The target is a T9SS C-terminal target domain-containing protein from Chryseotalea sanaruensis, possibly just one domain of it. The binder, an antibody Fv, meets a surface of strands and adjoining loops that mixes hydrophobic, polar and charged side chains.

Target sequence: MTNARSLQITPDCDQFNVKVTVDQNNKVVLEVTGLKGKQLLHLVGNKGFAKQNISEEELNNLGKGSYVLIVIDQKGSENFCQKHVDFTIN

Starting binder: VH: EVQLVQSGAEVKKPGESLKISCKGSGYTFTNYYIGWVRQMPGKGLEWMGIIYPGNSKTRYSPSFQGQVTISADKSISTAYLQWSSLKASDTAMYYCARTQPGSPALAFWGQGTLVTVSS VL: DIVMTQSPDSLAVSLGERATINCKSSQSHLDDPNGEYLLAWYQQKPGQPPKLLIYWASTRASGVPDRFSGSGSGTDFTLTISSLQAEDVAVYYCQQVGVDDRTFGQGTKVEIK

Folding the sequences together gives this model.
Amino acid sequence: MTNARSLQITPDCDQFNVKVTVDQNNKVVLEVTGLKGKQLLHLVGNKGFAKQNISEEELNNLGKGSYVLIVIDQKGSENFCQKHVDFTIN
Amino acid sequence: EVQLVQSGAEVKKPGESLKISCKGSGYTFTNYYIGWVRQMPGKGLEWMGIIYPGNSKTRYSPSFQGQVTISADKSISTAYLQWSSLKASDTAMYYCARTQPGSPALAFWGQGTLVTVSS
Amino acid sequence: DIVMTQSPDSLAVSLGERATINCKSSQSHLDDPNGEYLLAWYQQKPGQPPKLLIYWASTRASGVPDRFSGSGSGTDFTLTISSLQAEDVAVYYCQQVGVDDRTFGQGTKVEIK
């Protein structure tokens, strides 16, 4: 039997990749590969703005500004991967 | 176990350069921000800046923009804070910290590096 | 630029009594109906690095005792210690966290009365 904690830190996260594209109409496209568990999205903006569990639809209703999207592959309560992706709405 | 181990205390003179380090272990170094926080003697906490080692992108507090350089070497799981020319007012404790999973709040802190700058 | 103002600057509380620390942000997202705040609270004991207590304004970090709770929204936030213990003597800091505005409050020193 393998220890689940050792697996969550290293091998599973190497295949988890995230890309965010913002087109000329400020449409935000999120591409996630290697997702093995539940996808969670948290958004952080400027001036204290933040939103937990933001939906992909909500990403297309953002005001102008700089943002960081935290994309999480949650495979268990202590087994997850995450990536941070910066983007800007002009 | 997540650990951040910082380089040892420094005694420097004004005008000297300095690079202090913060080595992370027990987690995937490239997946979390590392922040740097200054605490001057007897004073509160001041955020200095952050780095995402996965792409080396940095953000600085306006008070520290141009005053320090934050960098990381992901091959050795180490973040750095660096001055090209120290001032006496740089005398402080400097902490590195890693973010909380799912949040940019600072959950795991190094032990601190005391930097003393005096003539 | 966001300024985080804590009150009081220092607080003396008898063992077992409630301690209340306030944190006020100079700016609000009241014009954004979907906005939330990533507000964090930290404890710093003498000679130690800070320790995260609360994030997302009210979420307790792992291993933090139930007597610590966070509340508030908009510009006004509160850290409450429901029954002060001897080991709670420390300085407490709030922090409003954004992409470029991660300012700490000035700190509140909590002592036993």

Every structure and every effect on binding here is a computational prediction, not a measurement. Numbering runs sequentially along each chain. Binder residues are marked HC (heavy chain) or LC (light chain), and unmarked residues belong to the target.

## Step 1: CDR-H1

Do HC T28G and HC Y32F affect how the binder binds? They seem to: predicted binding improves. HC Tyr32 rests against Gln82, whereas HC Phe32 also reaches Phe80, suggesting that a ring without a hydroxyl suits this spot. HC position 28 only grazes the target either way. HC Tyr33 gains a hydrogen bond to Asp86, while HC Asn31 loses its bond to Gln82. Neither mutation can be credited alone, and both are carried forward.

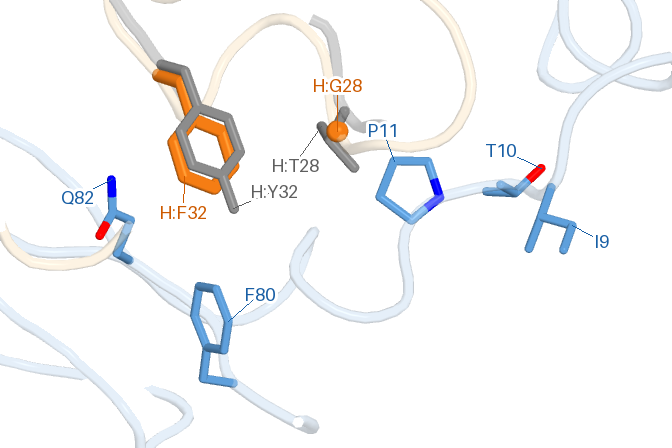
HC Y32F and HC T28G near Thr10, Pro11, Phe80 and Gln82, with old side chains gray, new ones orange and target residues blue. These views use one predicted model apiece and draw its polar contacts as dashes; only those that persist from model to model count as bonds in the text.

## Step 2: CDR-H1, L1 and L3

Do HC F32E, LC H29Y and LC V99A favour or disfavour binding? They are predicted to disfavour it strongly, and no reliable pose emerges. In the running best, HC Phe32 lies against Phe80 and Gln82, LC His29 against Lys47, and LC Val99 among Val44, Gly45, Ser66, Tyr67 and Val68. Charging the first site and shrinking the last plausibly costs hydrophobic packing.

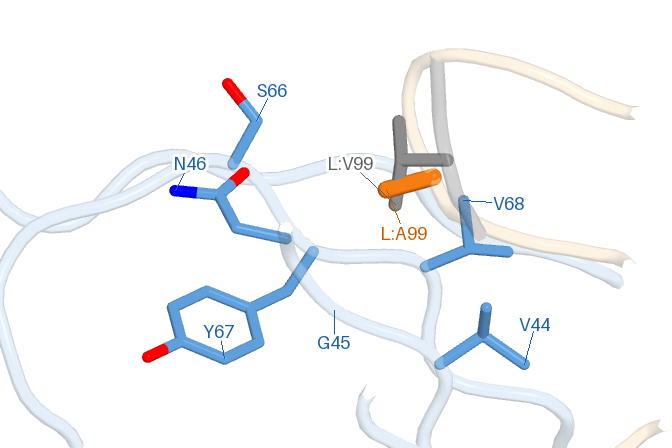
LC V99A with Val44, Gly45, Ser66, Tyr67 and Val68.

## Step 3: CDR-L1 and L3

Are LC H29Y and LC V97L tolerated without loss of affinity? No, predicted affinity falls. LC Tyr29 gives up the histidine's contact with Lys47 and merely brushes Gly48. LC Leu97, like the valine, hardly reaches Val44. Contacts elsewhere with His42, Gly48 and Asp86 disappear, so the added bulk seems to buy nothing.

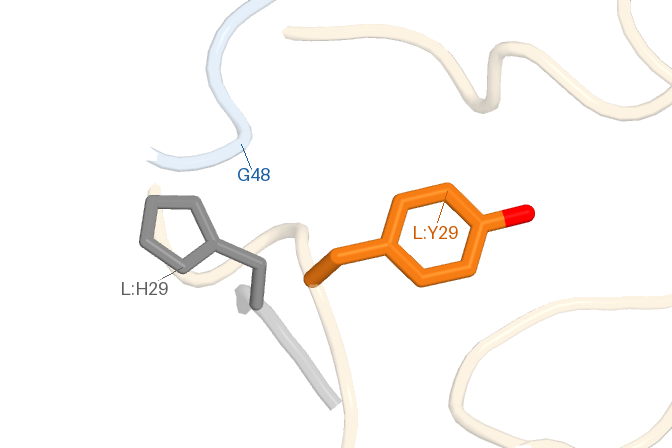
LC H29Y near Gly48, with the old binder laid onto the new pose.

## Step 4: CDR-H1 and L1

Is the variant with HC G28F, HC F32T and LC E36Y an improvement or a regression? It is a large predicted regression, without a trustworthy pose. It removes the HC ring beside Phe80 and Gln82, and replaces LC Glu36, which hydrogen-bonds to Gln52 and the Ala50 backbone. Either change could matter, as could the new bulk near Pro11.

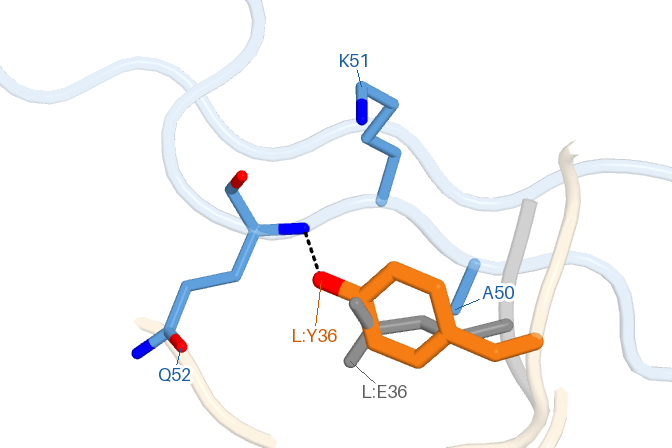
LC E36Y with Ala50, Lys51 and Gln52.

## Step 5: CDR-H2, H3 and L1

How would binding shift with HC G54D, HC P104L and LC H29Y? It is predicted to strengthen greatly. HC Asp54 forms a salt bridge with Lys83, where glycine made no lasting contact. HC Leu104 keeps the proline's contact with Val44. LC Tyr29 moves from Lys47 to Asn46 and hydrogen-bonds to its backbone.

All three are carried forward. The same tyrosine appeared in two weaker variants, so the accompanying mutations evidently matter.

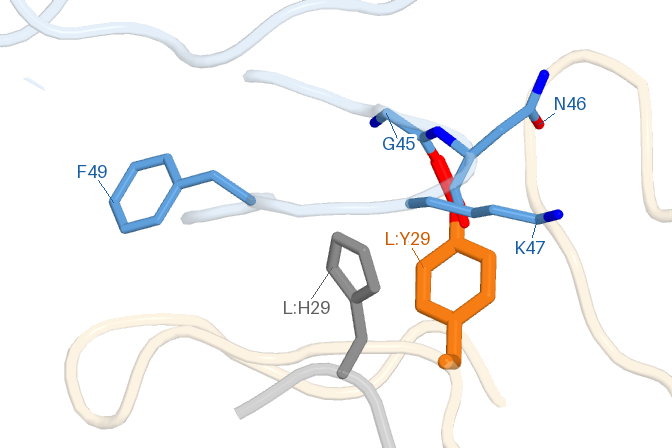
LC H29Y with Gly45, Asn46, Lys47 and Phe49.

## Step 6: CDR-H2 and L1

Do HC D54R and LC L38A make a better or a worse binder? The prediction is a better one, and both are carried forward. HC Arg54 trades the salt bridge for a hydrogen bond to Asn17 and lies along Lys83, despite their like charges.

LC Ala38 gives up the leucine's packing against Val44 and Ala50 but forms a backbone hydrogen bond with Gly48. LC Gln27 and LC Tyr29 now bond to Lys47, while other CDR-L1 contacts with Phe49 and Ala50 fade. The smaller side chain may let this loop settle differently.

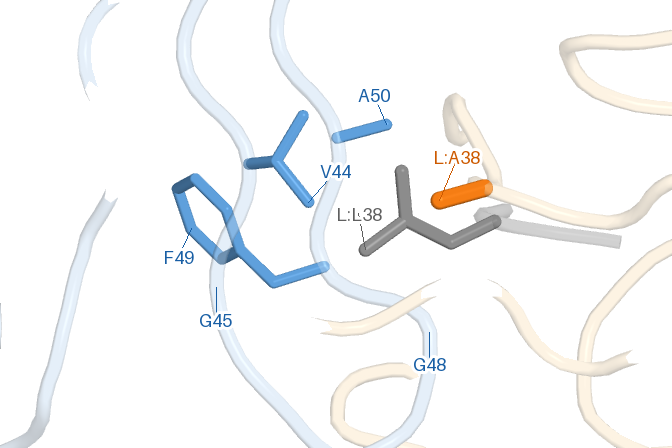
LC L38A with Val44, Gly48, Phe49 and Ala50.

## Step 7: CDR-H3 and L3

Do HC S103F and LC Q96H affect binding? They appear to: predicted binding weakens. HC Phe103 reaches Val44, whereas the serine only skimmed Ile70 and His84. However, LC His96 keeps only the Lys47 contact and loses Gly48. Hydrogen bonds elsewhere to Asn17, Lys47 and His84 also go, perhaps outweighing the new packing.

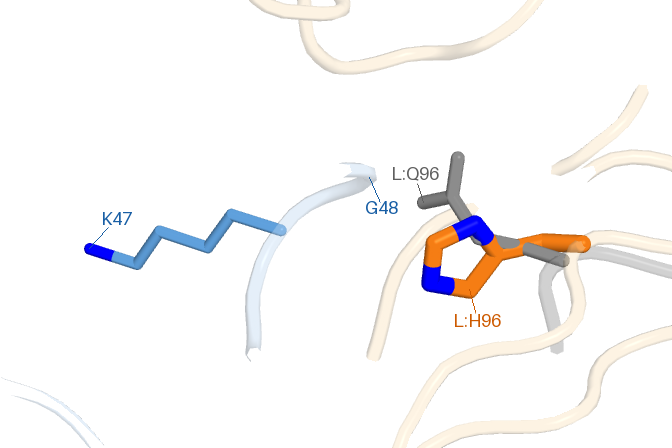
LC Q96H with Lys47 and Gly48.

## Step 8: CDR-H1 and L1

Do HC N31Y, LC S28R and LC Y37L favour or disfavour binding? They disfavour it, by prediction. HC Tyr31 stays against Lys83 and reaches Cys13 and Asp14, but loses the asparagine's backbone bond to His84. LC Arg28 finds no steady partner. LC Leu37 draws closer to Gly48, while LC Tyr29 loses that contact and its backbone bond with Lys47. The new contacts seem a poor exchange.

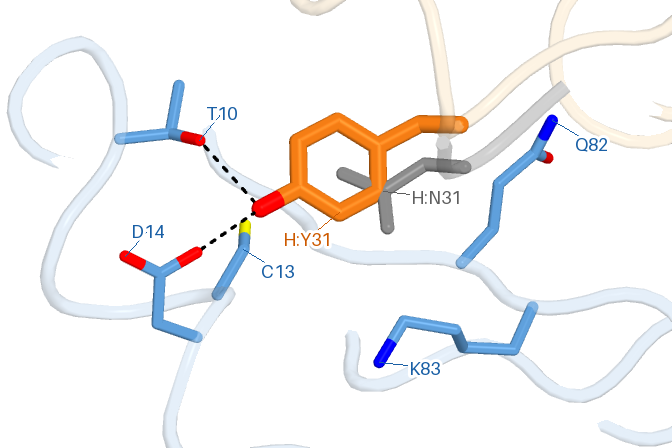
HC N31Y with Cys13, Asp14 and Lys83.

## Step 9: CDR-H1, L1 and L3

Are HC F32P, LC Y29R and LC D101A tolerated without loss of affinity? No, affinity is expected to drop. HC Pro32 leaves Gln82. LC Arg29 retains Gly48 and Phe49 and bonds to the Ala50 backbone, but lets go of Lys47. LC Ala101 loses the aspartate's contact with Asn46 and cannot accept its hydrogen bond from the Lys47 backbone. A looser hold on this loop is one likely cause.

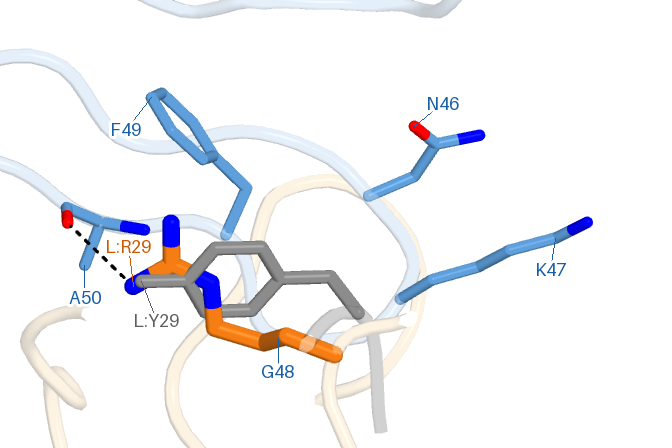
LC Y29R with Lys47, Gly48, Phe49 and Ala50.

## Step 10: CDR-H1 and H3

Is the variant with HC Y33W and HC S103N an improvement or a regression? It is a predicted regression. HC Trp33 keeps the tyrosine's packing with Val68 and His84 and adds a hydrogen bond to His84. HC Asn103 stays as marginal as the serine. HC Asn31 loses its His84 bond and LC Tyr29 its Gly48 contact, but the contacts do not clearly explain the decline.

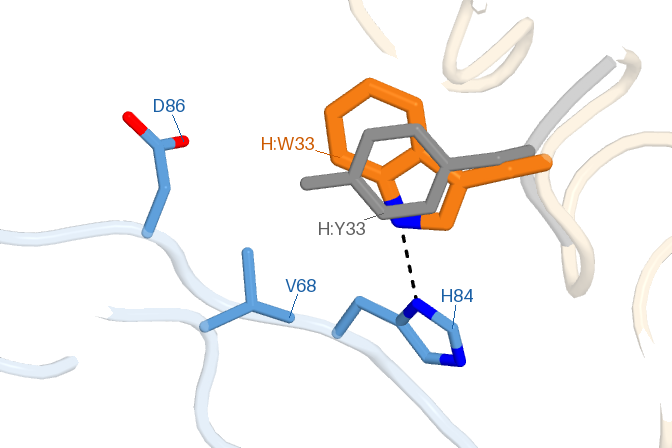
HC Y33W with Val68, His84 and Asp86.

## Step 11: CDR-H1, H2 and H3

How would binding shift with HC F32Y, HC R54G and HC T99G? It would likely weaken sharply. HC Tyr32 still meets Gln82 and adds Phe80, but HC Gly54 has no side chain to reach Asn17 or Lys83. HC Gly99 loses a faint touch on His84, and HC Asn31 and HC Tyr52 lose their bonds to that residue. The new glycines may also make their loops too flexible.

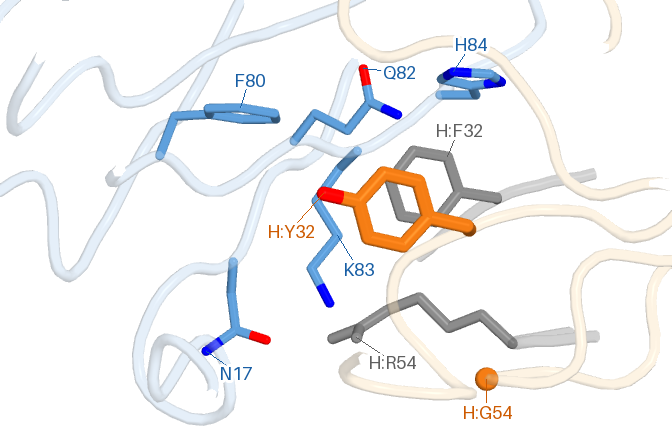
HC F32Y and HC R54G with Asn17, Phe80, Gln82, Lys83 and His84.

## Step 12: CDR-H2 and L3

Do HC K57H, LC Q96T and LC V99L make a better or a worse binder? Neither: predicted binding stays comparable, and the running best is unchanged. LC Leu99 fills the valine's hydrophobic site and keeps the backbone bond with Gly45. HC His57 replaces a salt bridge to Asp86 with a hydrogen bond, and LC Thr96 loses Lys47 and Gly48. New light-chain contacts with Phe49, Ala50 and Lys51 may compensate.

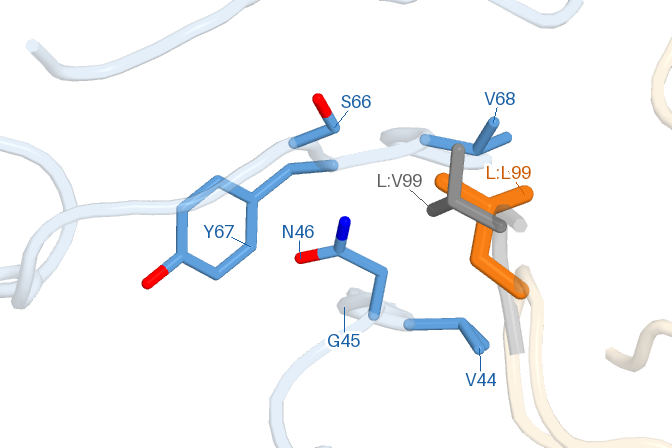
LC V99L with Val44, Gly45, Asn46, Ser66, Tyr67 and Val68.

## Step 13: CDR-H3 and L3

Do HC T99G, HC L104A and LC D101A affect binding? They seem to: predicted binding falls steeply, leaving no dependable pose. In the running best, HC Leu104 covers Val44, Val68 and Ile70, a patch alanine is probably too short to fill. The variant also removes the LC aspartate that holds the Lys47 backbone and the HC threonine near His84, so the cause may be shared.

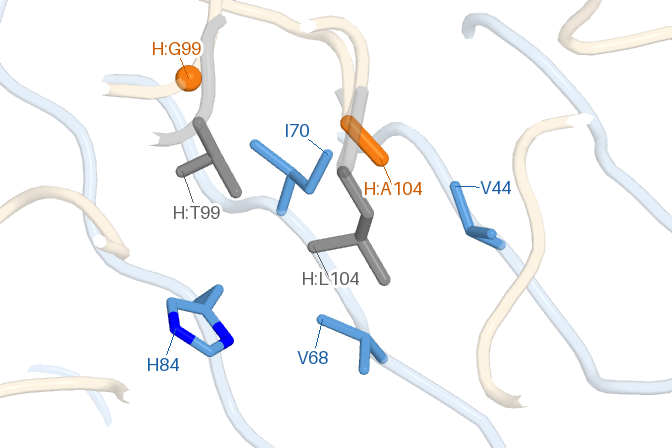
HC L104A and HC T99G with Val44, Val68, Ile70 and His84.

## Step 14: CDR-L1 and L3

Do LC Y29N and LC D101N favour or disfavour binding? They are predicted to disfavour it. LC Asn29 only brushes Lys47, where the tyrosine lay along Lys47, Gly48 and Phe49. LC Asn101 resembles aspartate in shape yet loses Asn46 and Lys47, hinting that the charge matters. The salt bridge from HC Arg59 to Asp86 also goes.

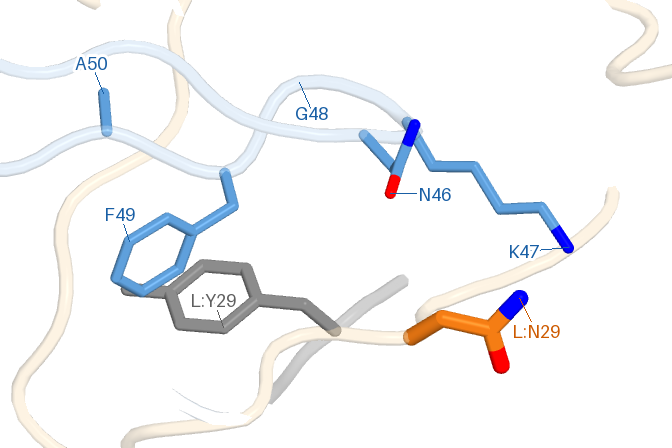
LC Y29N with Asn46, Lys47, Gly48 and Phe49.

## Step 15: CDR-H2, L1 and L3

Are HC R54A, LC A38L and LC V99N tolerated without loss of affinity? No, the predicted loss is large. HC Ala54 reaches neither Asn17 nor Lys83. LC Leu38 regains Val44 at the expense of the Gly48 backbone bond. LC Asn99 keeps Gly45 and bonds to the Ser66 backbone, but abandons Val44, Tyr67 and Val68. Since leucine was accommodated there, polarity is a plausible problem.

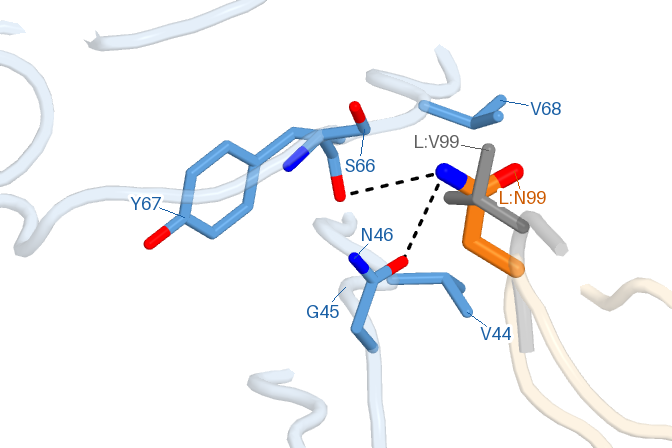
LC V99N with Val44, Gly45, Ser66, Tyr67 and Val68.

## Step 16: CDR-H3, L1 and L3

Is the variant with HC L104I, LC Y29H and LC V97L an improvement or a regression? It is a modelled regression. HC Ile104 retains Val44 but not Val68 or Ile70, perhaps because it branches closer to the backbone than leucine. LC His29 keeps Gly48 and Phe49 but loses Lys47. LC Leu97 remains at the fringe, near Val44 and Gly48.

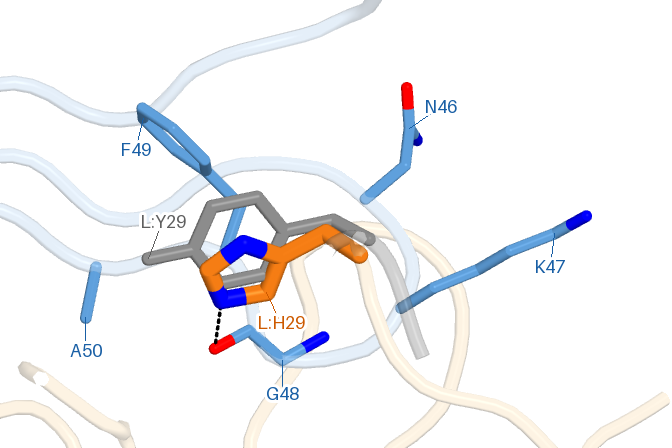
LC Y29H with Lys47, Gly48 and Phe49.

## Step 17: CDR-H2 and L3

How would binding shift with HC R54Y and LC D100G? It would probably weaken. HC Tyr54 preserves the arginine's contacts with Asn17 and Lys83 without the like charge. LC Gly100, however, loses the aspartate's hydrogen bonds to Asn46. That makes it the likelier cause, although contacts elsewhere with Val68, His84 and Asp86 also lapse.

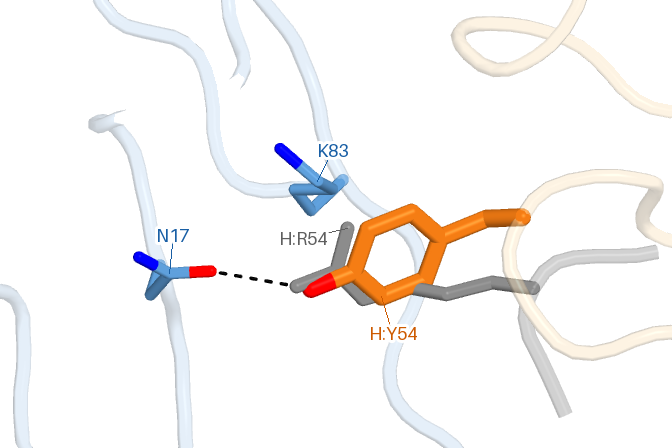
HC R54Y with Asn17 and Lys83.

## The resulting design

The overall best is the step 6 design, which carries HC T28G, Y32F, G54R and P104L together with LC H29Y and L38A. Its interface is modelled with confidence, and it is predicted to bind far better than the starting design.

Final binder: VH: EVQLVQSGAEVKKPGESLKISCKGSGYGFTNFYIGWVRQMPGKGLEWMGIIYPRNSKTRYSPSFQGQVTISADKSISTAYLQWSSLKASDTAMYYCARTQPGSLALAFWGQGTLVTVSS VL: DIVMTQSPDSLAVSLGERATINCKSSQSYLDDPNGEYALAWYQQKPGQPPKLLIYWASTRASGVPDRFSGSGSGTDFTLTISSLQAEDVAVYYCQQVGVDDRTFGQGTKVEIK

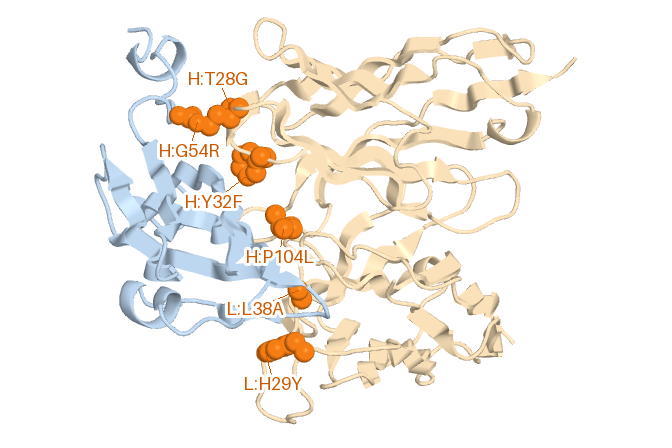
The whole final complex, with the target pale blue, the binder pale orange and side chains that differ from the start as orange spheres.

Because mutations always came in groups, preferences at single positions are inferences. At the hydrophobic patch around Val44 and Val68, the predictions favour leucine at HC 104 and valine or leucine at LC 99. Along the stretch from Asn46 to Phe49, they favour LC Tyr29, a small residue at LC 38, and hydrogen-bonding aspartates at LC 100 and 101.

From Phe80 to Asp86, the favoured design presents aromatic rings at HC 32, 33 and 52, with phenylalanine at HC 32. It also has a side chain at HC 54 long enough to reach Lys83, and basic residues at HC 57 and 59 facing Asp86.

The predictions argue against shrinking the hydrophobic side chains at HC 104 and LC 99, putting a polar residue at LC 99, removing the HC 32 ring, or cutting HC 54 back to glycine or alanine. They also discourage adding bulk for new contacts at the cost of existing hydrogen bonds to Lys47 and His84.